# Designing a minibinder for Dromaiocalcin-1

The target is Dromaiocalcin-1, from the emu (Dromaius novaehollandiae): LRPALQGVRASPCPKGWLDFRGNCYGYFRHELPWRKAQAWCRALRDGCHLASIHSAEEHRAIARFVSQCQRGEEEENVWIGLRQLVKLWAWSDGSKMRYSAWDDDEFTKGNYCAALEDSSGFLSWEDDSCGERNAFICKYAA

The starting design is a minibinder of 93 residues: SEEEQEKLKLLVEAIEKADEALDKIEESGKPEDVDKYAEKLYEAVADILKGRISKEQKKELYKEILKIAREFKNISYEEASLKFQRLFKKALN

Predicted complex (target, then binder):
Amino acid sequence: LRPALQGVRASPCPKGWLDFRGNCYGYFRHELPWRKAQAWCRALRDGCHLASIHSAEEHRAIARFVSQCQRGEEEENVWIGLRQLVKLWAWSDGSKMRYSAWDDDEFTKGNYCAALEDSSGFLSWEDDSCGERNAFICKYAA
Amino acid sequence: SEEEQEKLKLLVEAIEKADEALDKIEESGKPEDVDKYAEKLYEAVADILKGRISKEQKKELYKEILKIAREFKNISYEEASLKFQRLFKKALN
Repeated sequence: LRPALQGVRASPCPKGWLDFRGNCYGYFRHELPWRKAQAWCRALRDGCHLASIHSAEEHRAIARFVSQCQRGEEEENVWIGLRQLVKLWAWSDGSKMRYSAWDDDEFTKGNYCAALEDSSGFLSWEDDSCGERNAFICKYAA
Repeated sequence: SEEEQEKLKLLVEAIEKADEALDKIEESGKPEDVDKYAEKLYEAVADILKGRISKEQKKELYKEILKIAREFKNISYEEASLKFQRLFKKALN
């Protein structure tokens, strides 16, 4: 069995970041267009990208974390790492799409990036114009 | 620090331009456009880093940008983007 208090391992993630199943997630409230938000994540460290989401458990952890970060603030959508490239939706970190949580079955023409939908408690995804300015969440493997 | 924050801002701008160039190369699909977009990227990054890099560093930046862009047909988008990121970090040190 694990040691008692020593079982509270020092998180490898920066202060204020979510540590979930081997990944670190950071929320950033300054609103940016999708590509600049992605570049911001990339600039923080190697392997950091706008967050990919691959399971309902990961999604719920992220949604809860983002909700906590926005507490007392105006509601706003949150960019994730999903965008269209060559007419296909793909995660900006290169990972395969295995999970989706779109808010409906129909995509708006001209909307090529995805955000967590504030009105859903961040539990569904909304397609949006990549030029829209949103808060964003970065992810990297710890 | 204010210097570290400024370097981060410049790095973000350079990475944004690099990813834009990679997107354009991929959307074009034409081998002859690779050098065109690589040179546009160089011009943008040299402007971003104006006053922070020497003439010798500019020459090296040009060579490396072109090299990475030409490699792009043989490596993943993520690999190419990471190579640009590392190049710009080095130039800002």

The site centres on a target helix that displays positively charged Arg35, Lys36 and Arg42 beside nonpolar Ala39, Trp40 and Ala43. The target also contributes strand residues Arg83 and Leu85, and loop residues including Asp46, His49 and Asp93. The binder meets this surface with its helices 1 and 4.

All structures and binding outcomes here come from computation, and none has been measured. Each design makes one mutation in the incumbent, the best design so far, and is compared with it.

## The target's basic residues and neighbouring strand

What happens when Y77F removes a hydroxyl group from helix 4?

Prediction: Computed binding goes down. The binder's Tyr77 rests against target Leu85, whereas Phe77 loses that contact and only grazes target Arg83. Binder Leu8 also parts from target Trp40. The hydroxyl may help position the ring, and the starting design remains the incumbent.

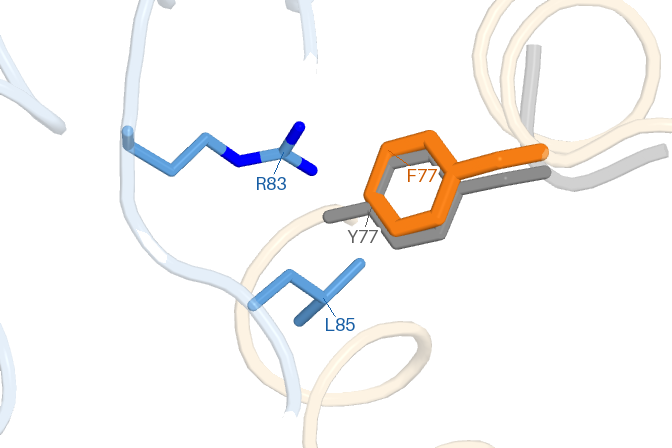
Y77F beside target Arg83 and Leu85, with the old side chain in gray, the new one in orange and target residues in blue. These views use one predicted model apiece and draw its polar contacts as dashes; the description keeps to bonds found in a majority of the models.

How does E16D, which shortens an acidic side chain on helix 1, fare?

Prediction: The mutation is predicted to be helpful and is carried forward. Binder Glu16 touches target Arg35 but forms its salt bridge with Lys36. Asp16 bridges to both and adds a backbone hydrogen bond to Arg35, suggesting that the shorter acid fits well between them. Elsewhere, binder Tyr77 gains a hydrogen bond to target Arg83, while binder Asp23 loses its bridge to Arg35.

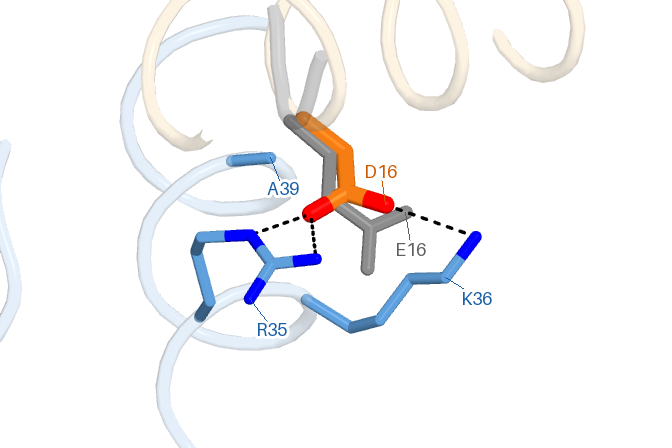
E16D with target Arg35, Lys36 and Ala39.

What does the opposite exchange, D19E, do a turn further along?

Prediction: Computed binding goes down sharply. Binder Asp19 lies against target Arg35 and pairs with the charge of target Arg42. With glutamate, the complex cannot be modelled reliably, so there are no new contacts to interpret. Since the charge is unchanged, the extra length is the likely problem.

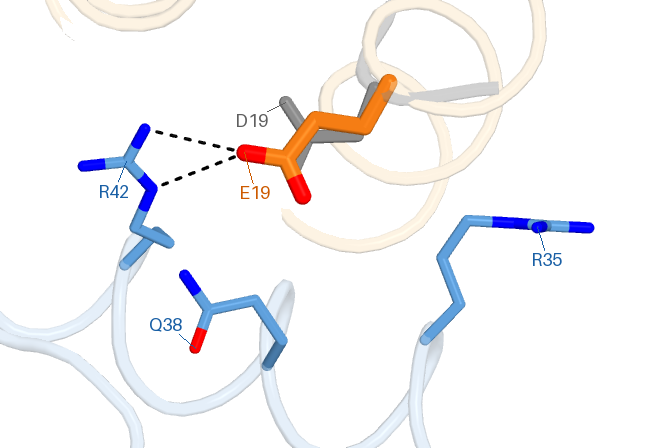
D19E with target Arg35, Gln38 and Arg42.

What follows when Y77V replaces an aromatic ring with a small, branched side chain?

Prediction: This is predicted to be harmful. Binder Tyr77 now hydrogen-bonds to target Arg83, but Val77 finds no lasting partner, and binder Asp16 loses its backbone bond to target Arg35. Taken with the phenylalanine result, this suggests that both the reach and the hydroxyl of tyrosine matter.

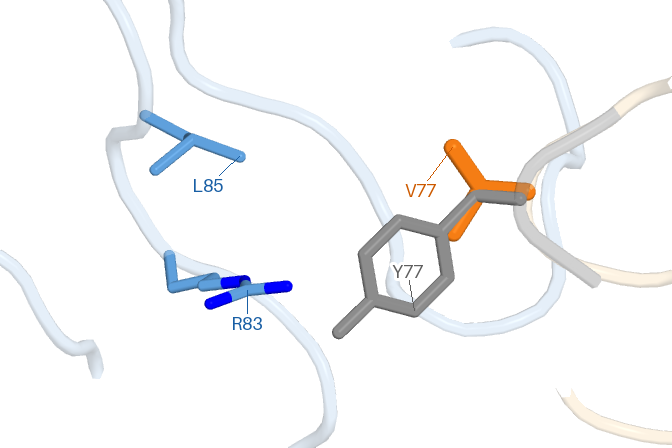
Y77V with target Arg83 and Leu85.

## Around the target's Arg42, Ala43 and Asp46

How does helix 4 respond to L82N, a change from hydrocarbon to amide?

Prediction: Computed binding goes up, and this design becomes the incumbent. Binder Leu82 only brushes target Arg42 and Asp46, whereas Asn82 hydrogen-bonds to Arg42. The gain comes even though binder Arg86 loses its salt bridge to Asp46. A polar side chain probably suits these charged surroundings better than leucine does.

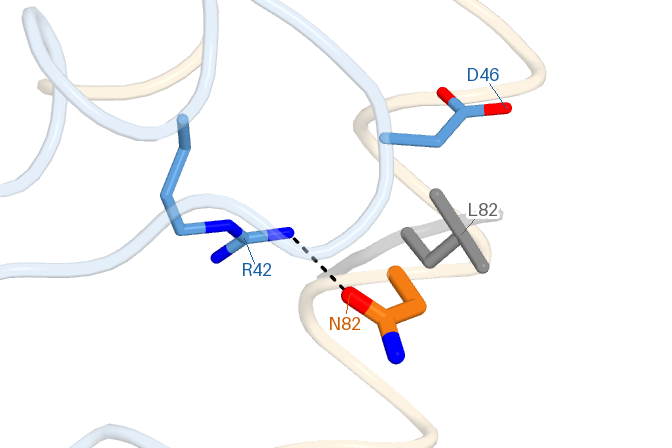
L82N with target Arg42 and Asp46.

What is the effect of L11M, which puts a more flexible nonpolar residue on helix 1?

Prediction: It is predicted to be helpful, and joins E16D and L82N in the incumbent. Binder Leu11 sits against target Ala43, while Met11 makes only slight contact there. The contacts do not explain the improvement.

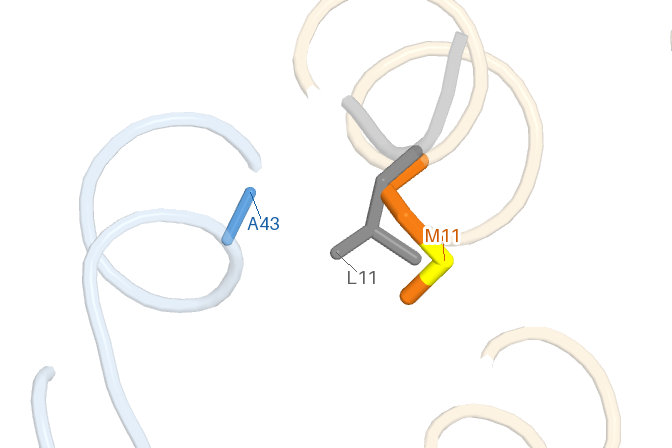
L11M with target Ala43.

Does it matter if K89R exchanges one positive side chain for another on helix 4?

Prediction: Computed binding stays about level, and the incumbent keeps lysine. Like Lys89, binder Arg89 forms a salt bridge with target Asp46, and it adds a hydrogen bond to the backbone of target Arg42. Meanwhile, binder Glu20 loses its bridge to target Arg35. Either long, positive side chain appears to serve.

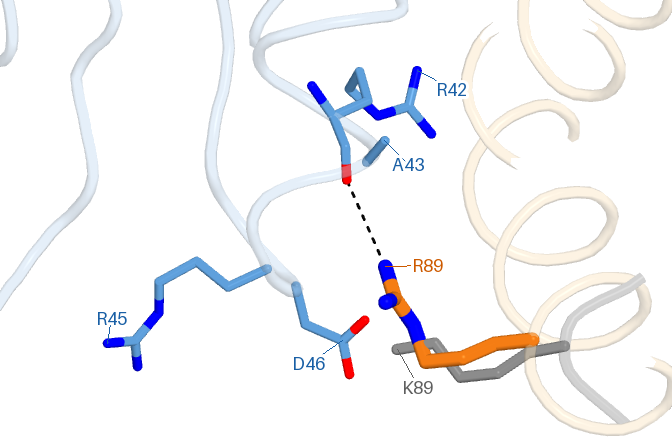
K89R with target Arg42, Ala43, Arg45 and Asp46.

And what of histidine at the same position, K89H?

Prediction: Computed binding falls a long way. The bridge to target Asp46 disappears, and binder His89 makes no consistent contact in its place. Binder Asp23 and Tyr77 also come away from target Leu85. Histidine is shorter than lysine or arginine and mostly uncharged at neutral pH, which plausibly makes it a poor partner for Asp46.

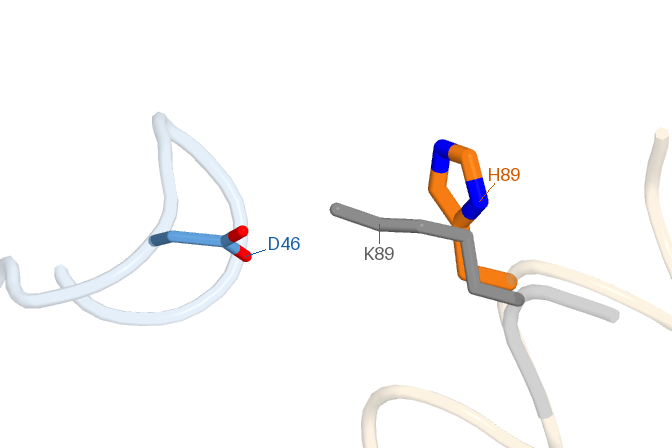
K89H with target Asp46.

## Along the target helix and across to Leu85

What happens when D16F places an aromatic ring on helix 1?

Prediction: The mutation is predicted to be very harmful. Binder Phe16 lies against target Arg35 and Lys36, but the salt bridges and backbone hydrogen bond of Asp16 are gone. Binder Glu20 also loses hold of Arg35. Simply covering these basic residues seems a poor substitute for matching their charge.

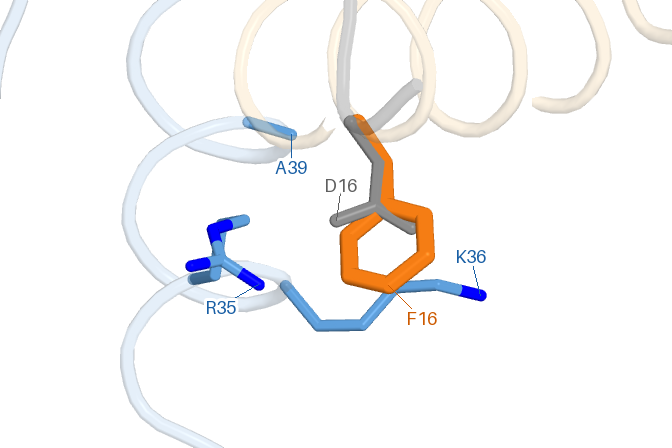
D16F with target Arg35, Lys36 and Ala39.

How does D23Y, two turns further along, turn out?

Prediction: Computed binding drops steeply. In the incumbent, binder Asp23 forms a salt bridge with target Arg83 and nestles against target Leu85. The tyrosine design yields no trustworthy arrangement of the complex, so lost charge and added bulk both remain possible causes.

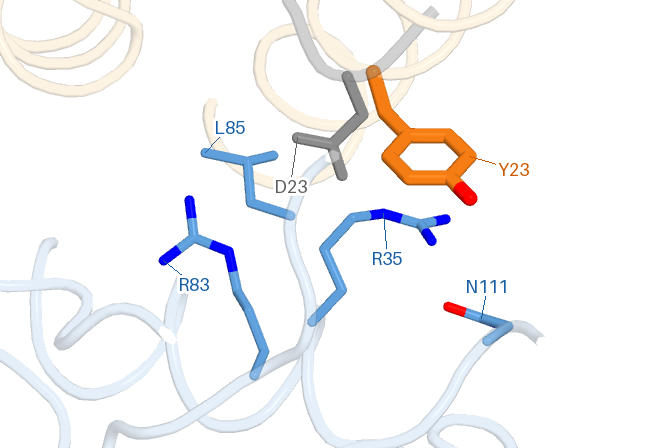
D23Y with target Arg35, Arg83, Leu85 and Asn111.

What does N82R do by adding a positive charge to helix 4?

Prediction: It is predicted to be harmless, though the incumbent stays. The hydrogen bond from binder Asn82 to target Arg42 gives way to a glancing contact from Arg82. That bond therefore looks dispensable, and the earlier gain here may owe more to replacing leucine with something polar.

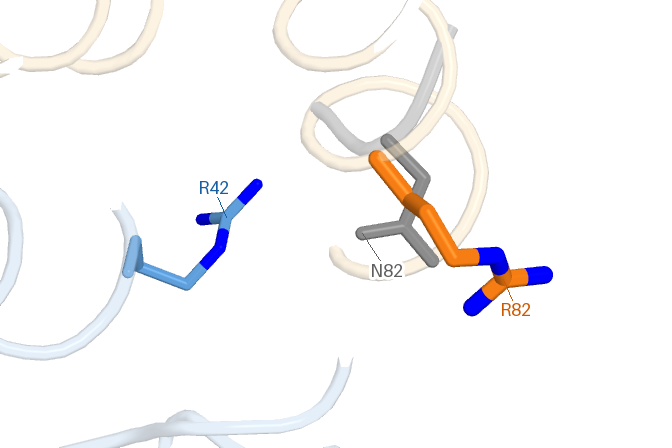
N82R with target Arg42.

What comes of shortening another helix 1 acid with E20D?

Prediction: Computed binding goes down. Binder Asp20 keeps the close contact and salt bridge that Glu20 makes with target Arg35, so the cause may lie nearby. Binder Lys24 now sits close to the like charge of Arg35, and binder Asp16 and Ser81 lose their backbone hydrogen bonds to the target.

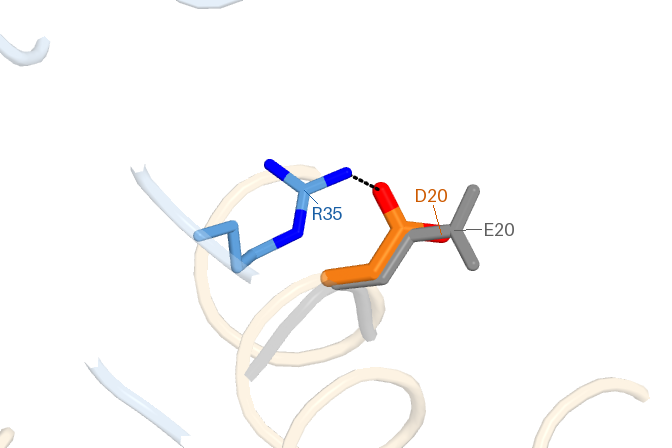
E20D with target Arg35.

How does L8V, a smaller nonpolar residue early in helix 1, compare?

Prediction: The change is predicted to be harmful. Binder Leu8 leans on target Ala43, which Val8 scarcely reaches. Further away, binder Asp16 loses its bridge to target Lys36, and binder Glu20 its bridge to target Arg35. Leucine's length may help to seat the helix.

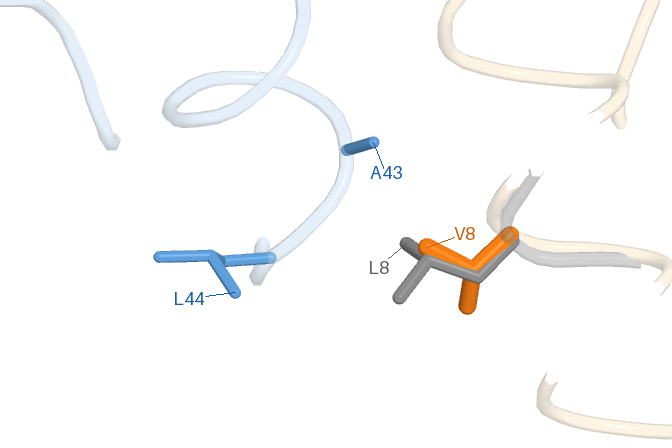
L8V with target Ala43 and Leu44.

What if D16E restores the original glutamate in the present incumbent?

Prediction: Computed binding is essentially unchanged, and aspartate stays. Binder Glu16 retains the bridge to target Lys36 but gives up the bridge and backbone bond to target Arg35, which pairs with binder Asp23 instead. Aspartate's earlier advantage may depend on the rest of the sequence. Across the variants here, negative charge seems more important than length.

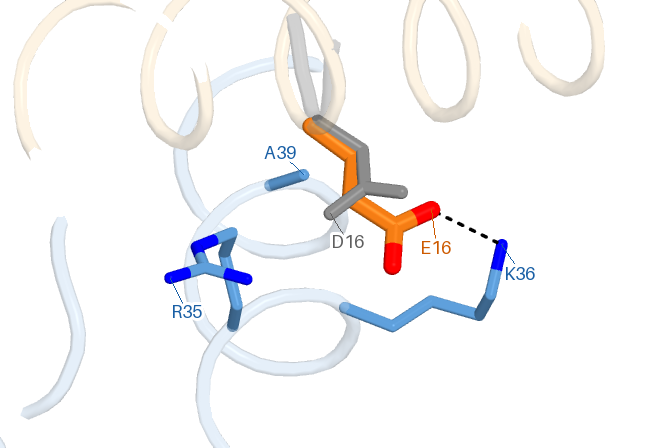
D16E with target Arg35, Lys36 and Ala39.

What happens when E27D shortens an acid at the far end of helix 1?

Prediction: Computed binding goes down by a wide margin. Binder Glu27 lies against target Leu85, while Asp27 has no persistent contact with the target. Binder Asp23 also leaves Leu85. Glutamate's extra methylene group probably supplies the reach, a reminder that charged side chains can make nonpolar contacts too.

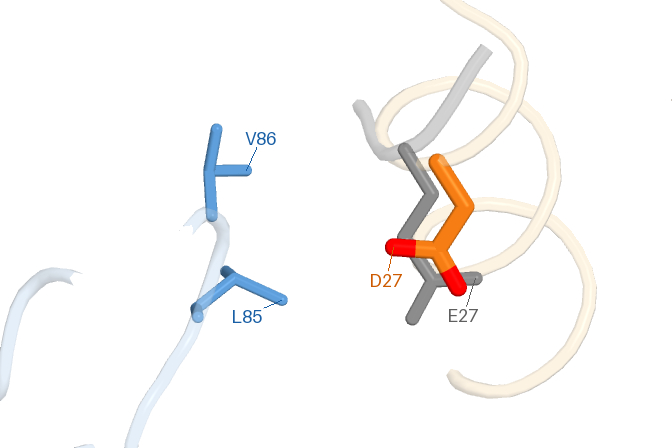
E27D with target Leu85 and Val86.

## The target's Arg42 and nearby loops

How does N82E, which adds a negative charge to helix 4, fare?

Prediction: Computed binding holds about steady, leaving the incumbent in place. Binder Glu82 only skims target Arg42 and lacks the hydrogen bond of Asn82. With an amide, a base and an acid performing alike, this position appears to favor polarity without selecting a charge.

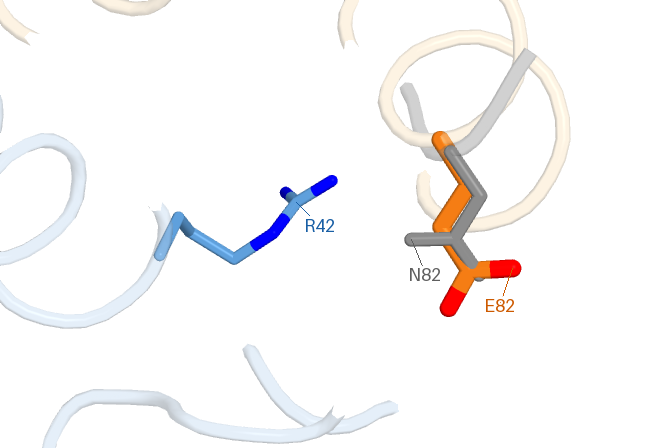
N82E with target Arg42.

What does E78H do by exchanging a helix 4 acid for an imidazole ring?

Prediction: The mutation is predicted to be harmless but is not adopted. Binder Glu78 touches target Asp93, and His78 keeps that contact while also meeting target His49. The added contact brings no clear benefit, and a negative charge seems unnecessary here.

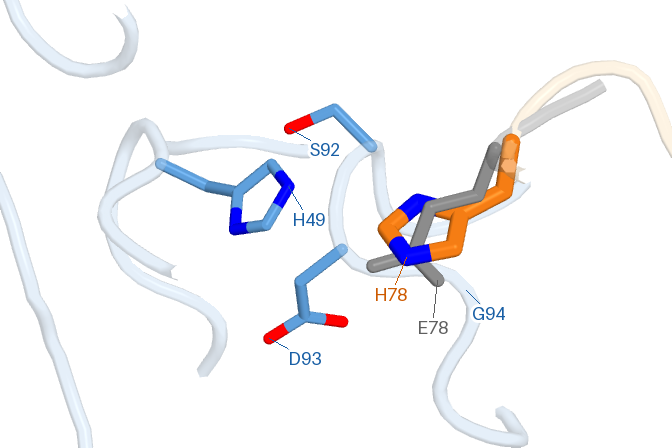
E78H with target His49, Ser92, Asp93 and Gly94.

What follows when I15E introduces another acid into helix 1?

Prediction: This is predicted to be severely harmful. Binder Ile15 fits against target Ala39, Arg42 and Ala43, and with glutamate no dependable model of the complex emerges. Although an arginine is close by, the likely cost is placing a charge against the alanines, where isoleucine offers a matching nonpolar surface.

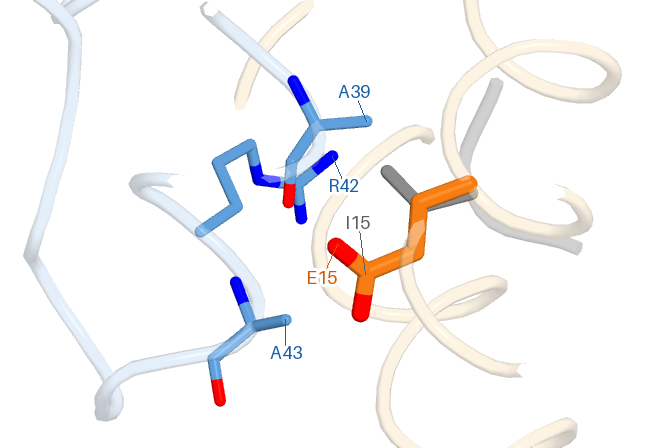
I15E with target Ala39, Arg42 and Ala43.

How does helix 4 take S81L, a change from small and polar to larger and nonpolar?

Prediction: Computed binding hardly moves, and the incumbent keeps serine. Binder Ser81 hydrogen-bonds to target Arg42 through both backbone and side chain, whereas Leu81 simply rests against it. Target Arg83 also switches partners, from binder Asp23 to Asp19. The new packing may make up for the lost hydrogen bonds.

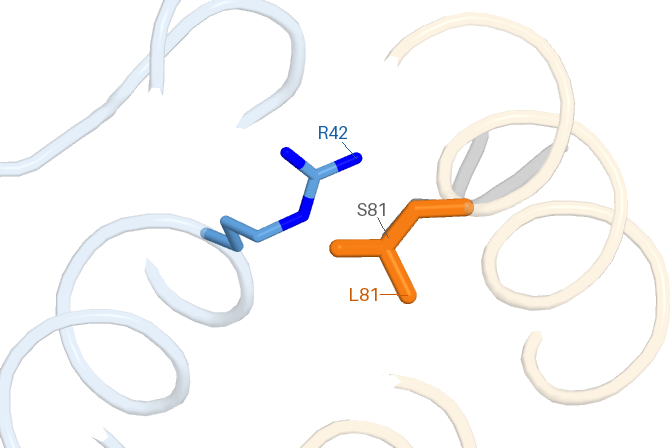
S81L with target Arg42.

## The whole interface

The best design overall carries L11M, E16D and L82N: SEEEQEKLKLMVEAIDKADEALDKIEESGKPEDVDKYAEKLYEAVADILKGRISKEQKKELYKEILKIAREFKNISYEEASNKFQRLFKKALN

Its computed binding is far better than that of the starting design, and its interface is predicted with confidence.

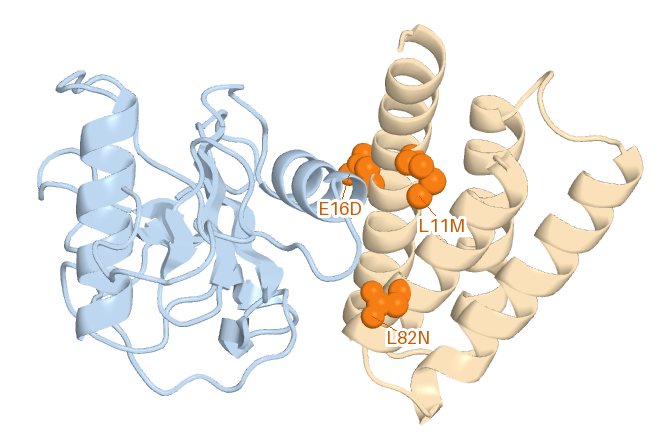
The final complex, with the target in pale blue, the binder in pale orange and the side chains that differ from the start as orange spheres.

The predictions favor a binder whose helix 1 combines a nonpolar patch with a run of acids. Binder Leu8, Val12 and Ile15 cover target Ala39, Trp40 and Ala43, and methionine is preferred to leucine at binder position 11 for reasons that remain unclear. An acid at binder position 16 meets target Arg35 and Lys36, while binder Asp19, Glu20 and Asp23 pair with target Arg42, Arg35 and Arg83, respectively. Length counts as well as charge, with aspartate favored at 19 and glutamate at 20 and 27, the last reaching target Leu85.

On helix 4, the predictions favor tyrosine at 77, facing target Arg83 and Leu85, a polar residue at 82, and lysine or arginine at 89 for target Asp46. Binder Gln85 hydrogen-bonds to target Arg42, though its importance is untested, and binder positions 78 and 81 tolerate the substitutions tried.

The binder changes that the predictions disfavor most are an acid at 15, aromatic replacements for the acids at 16 and 23, a longer acid at 19, a shorter one at 27 and histidine at 89. Shortening Leu8 or Glu20, or replacing Tyr77 with phenylalanine or valine, also lowers computed binding.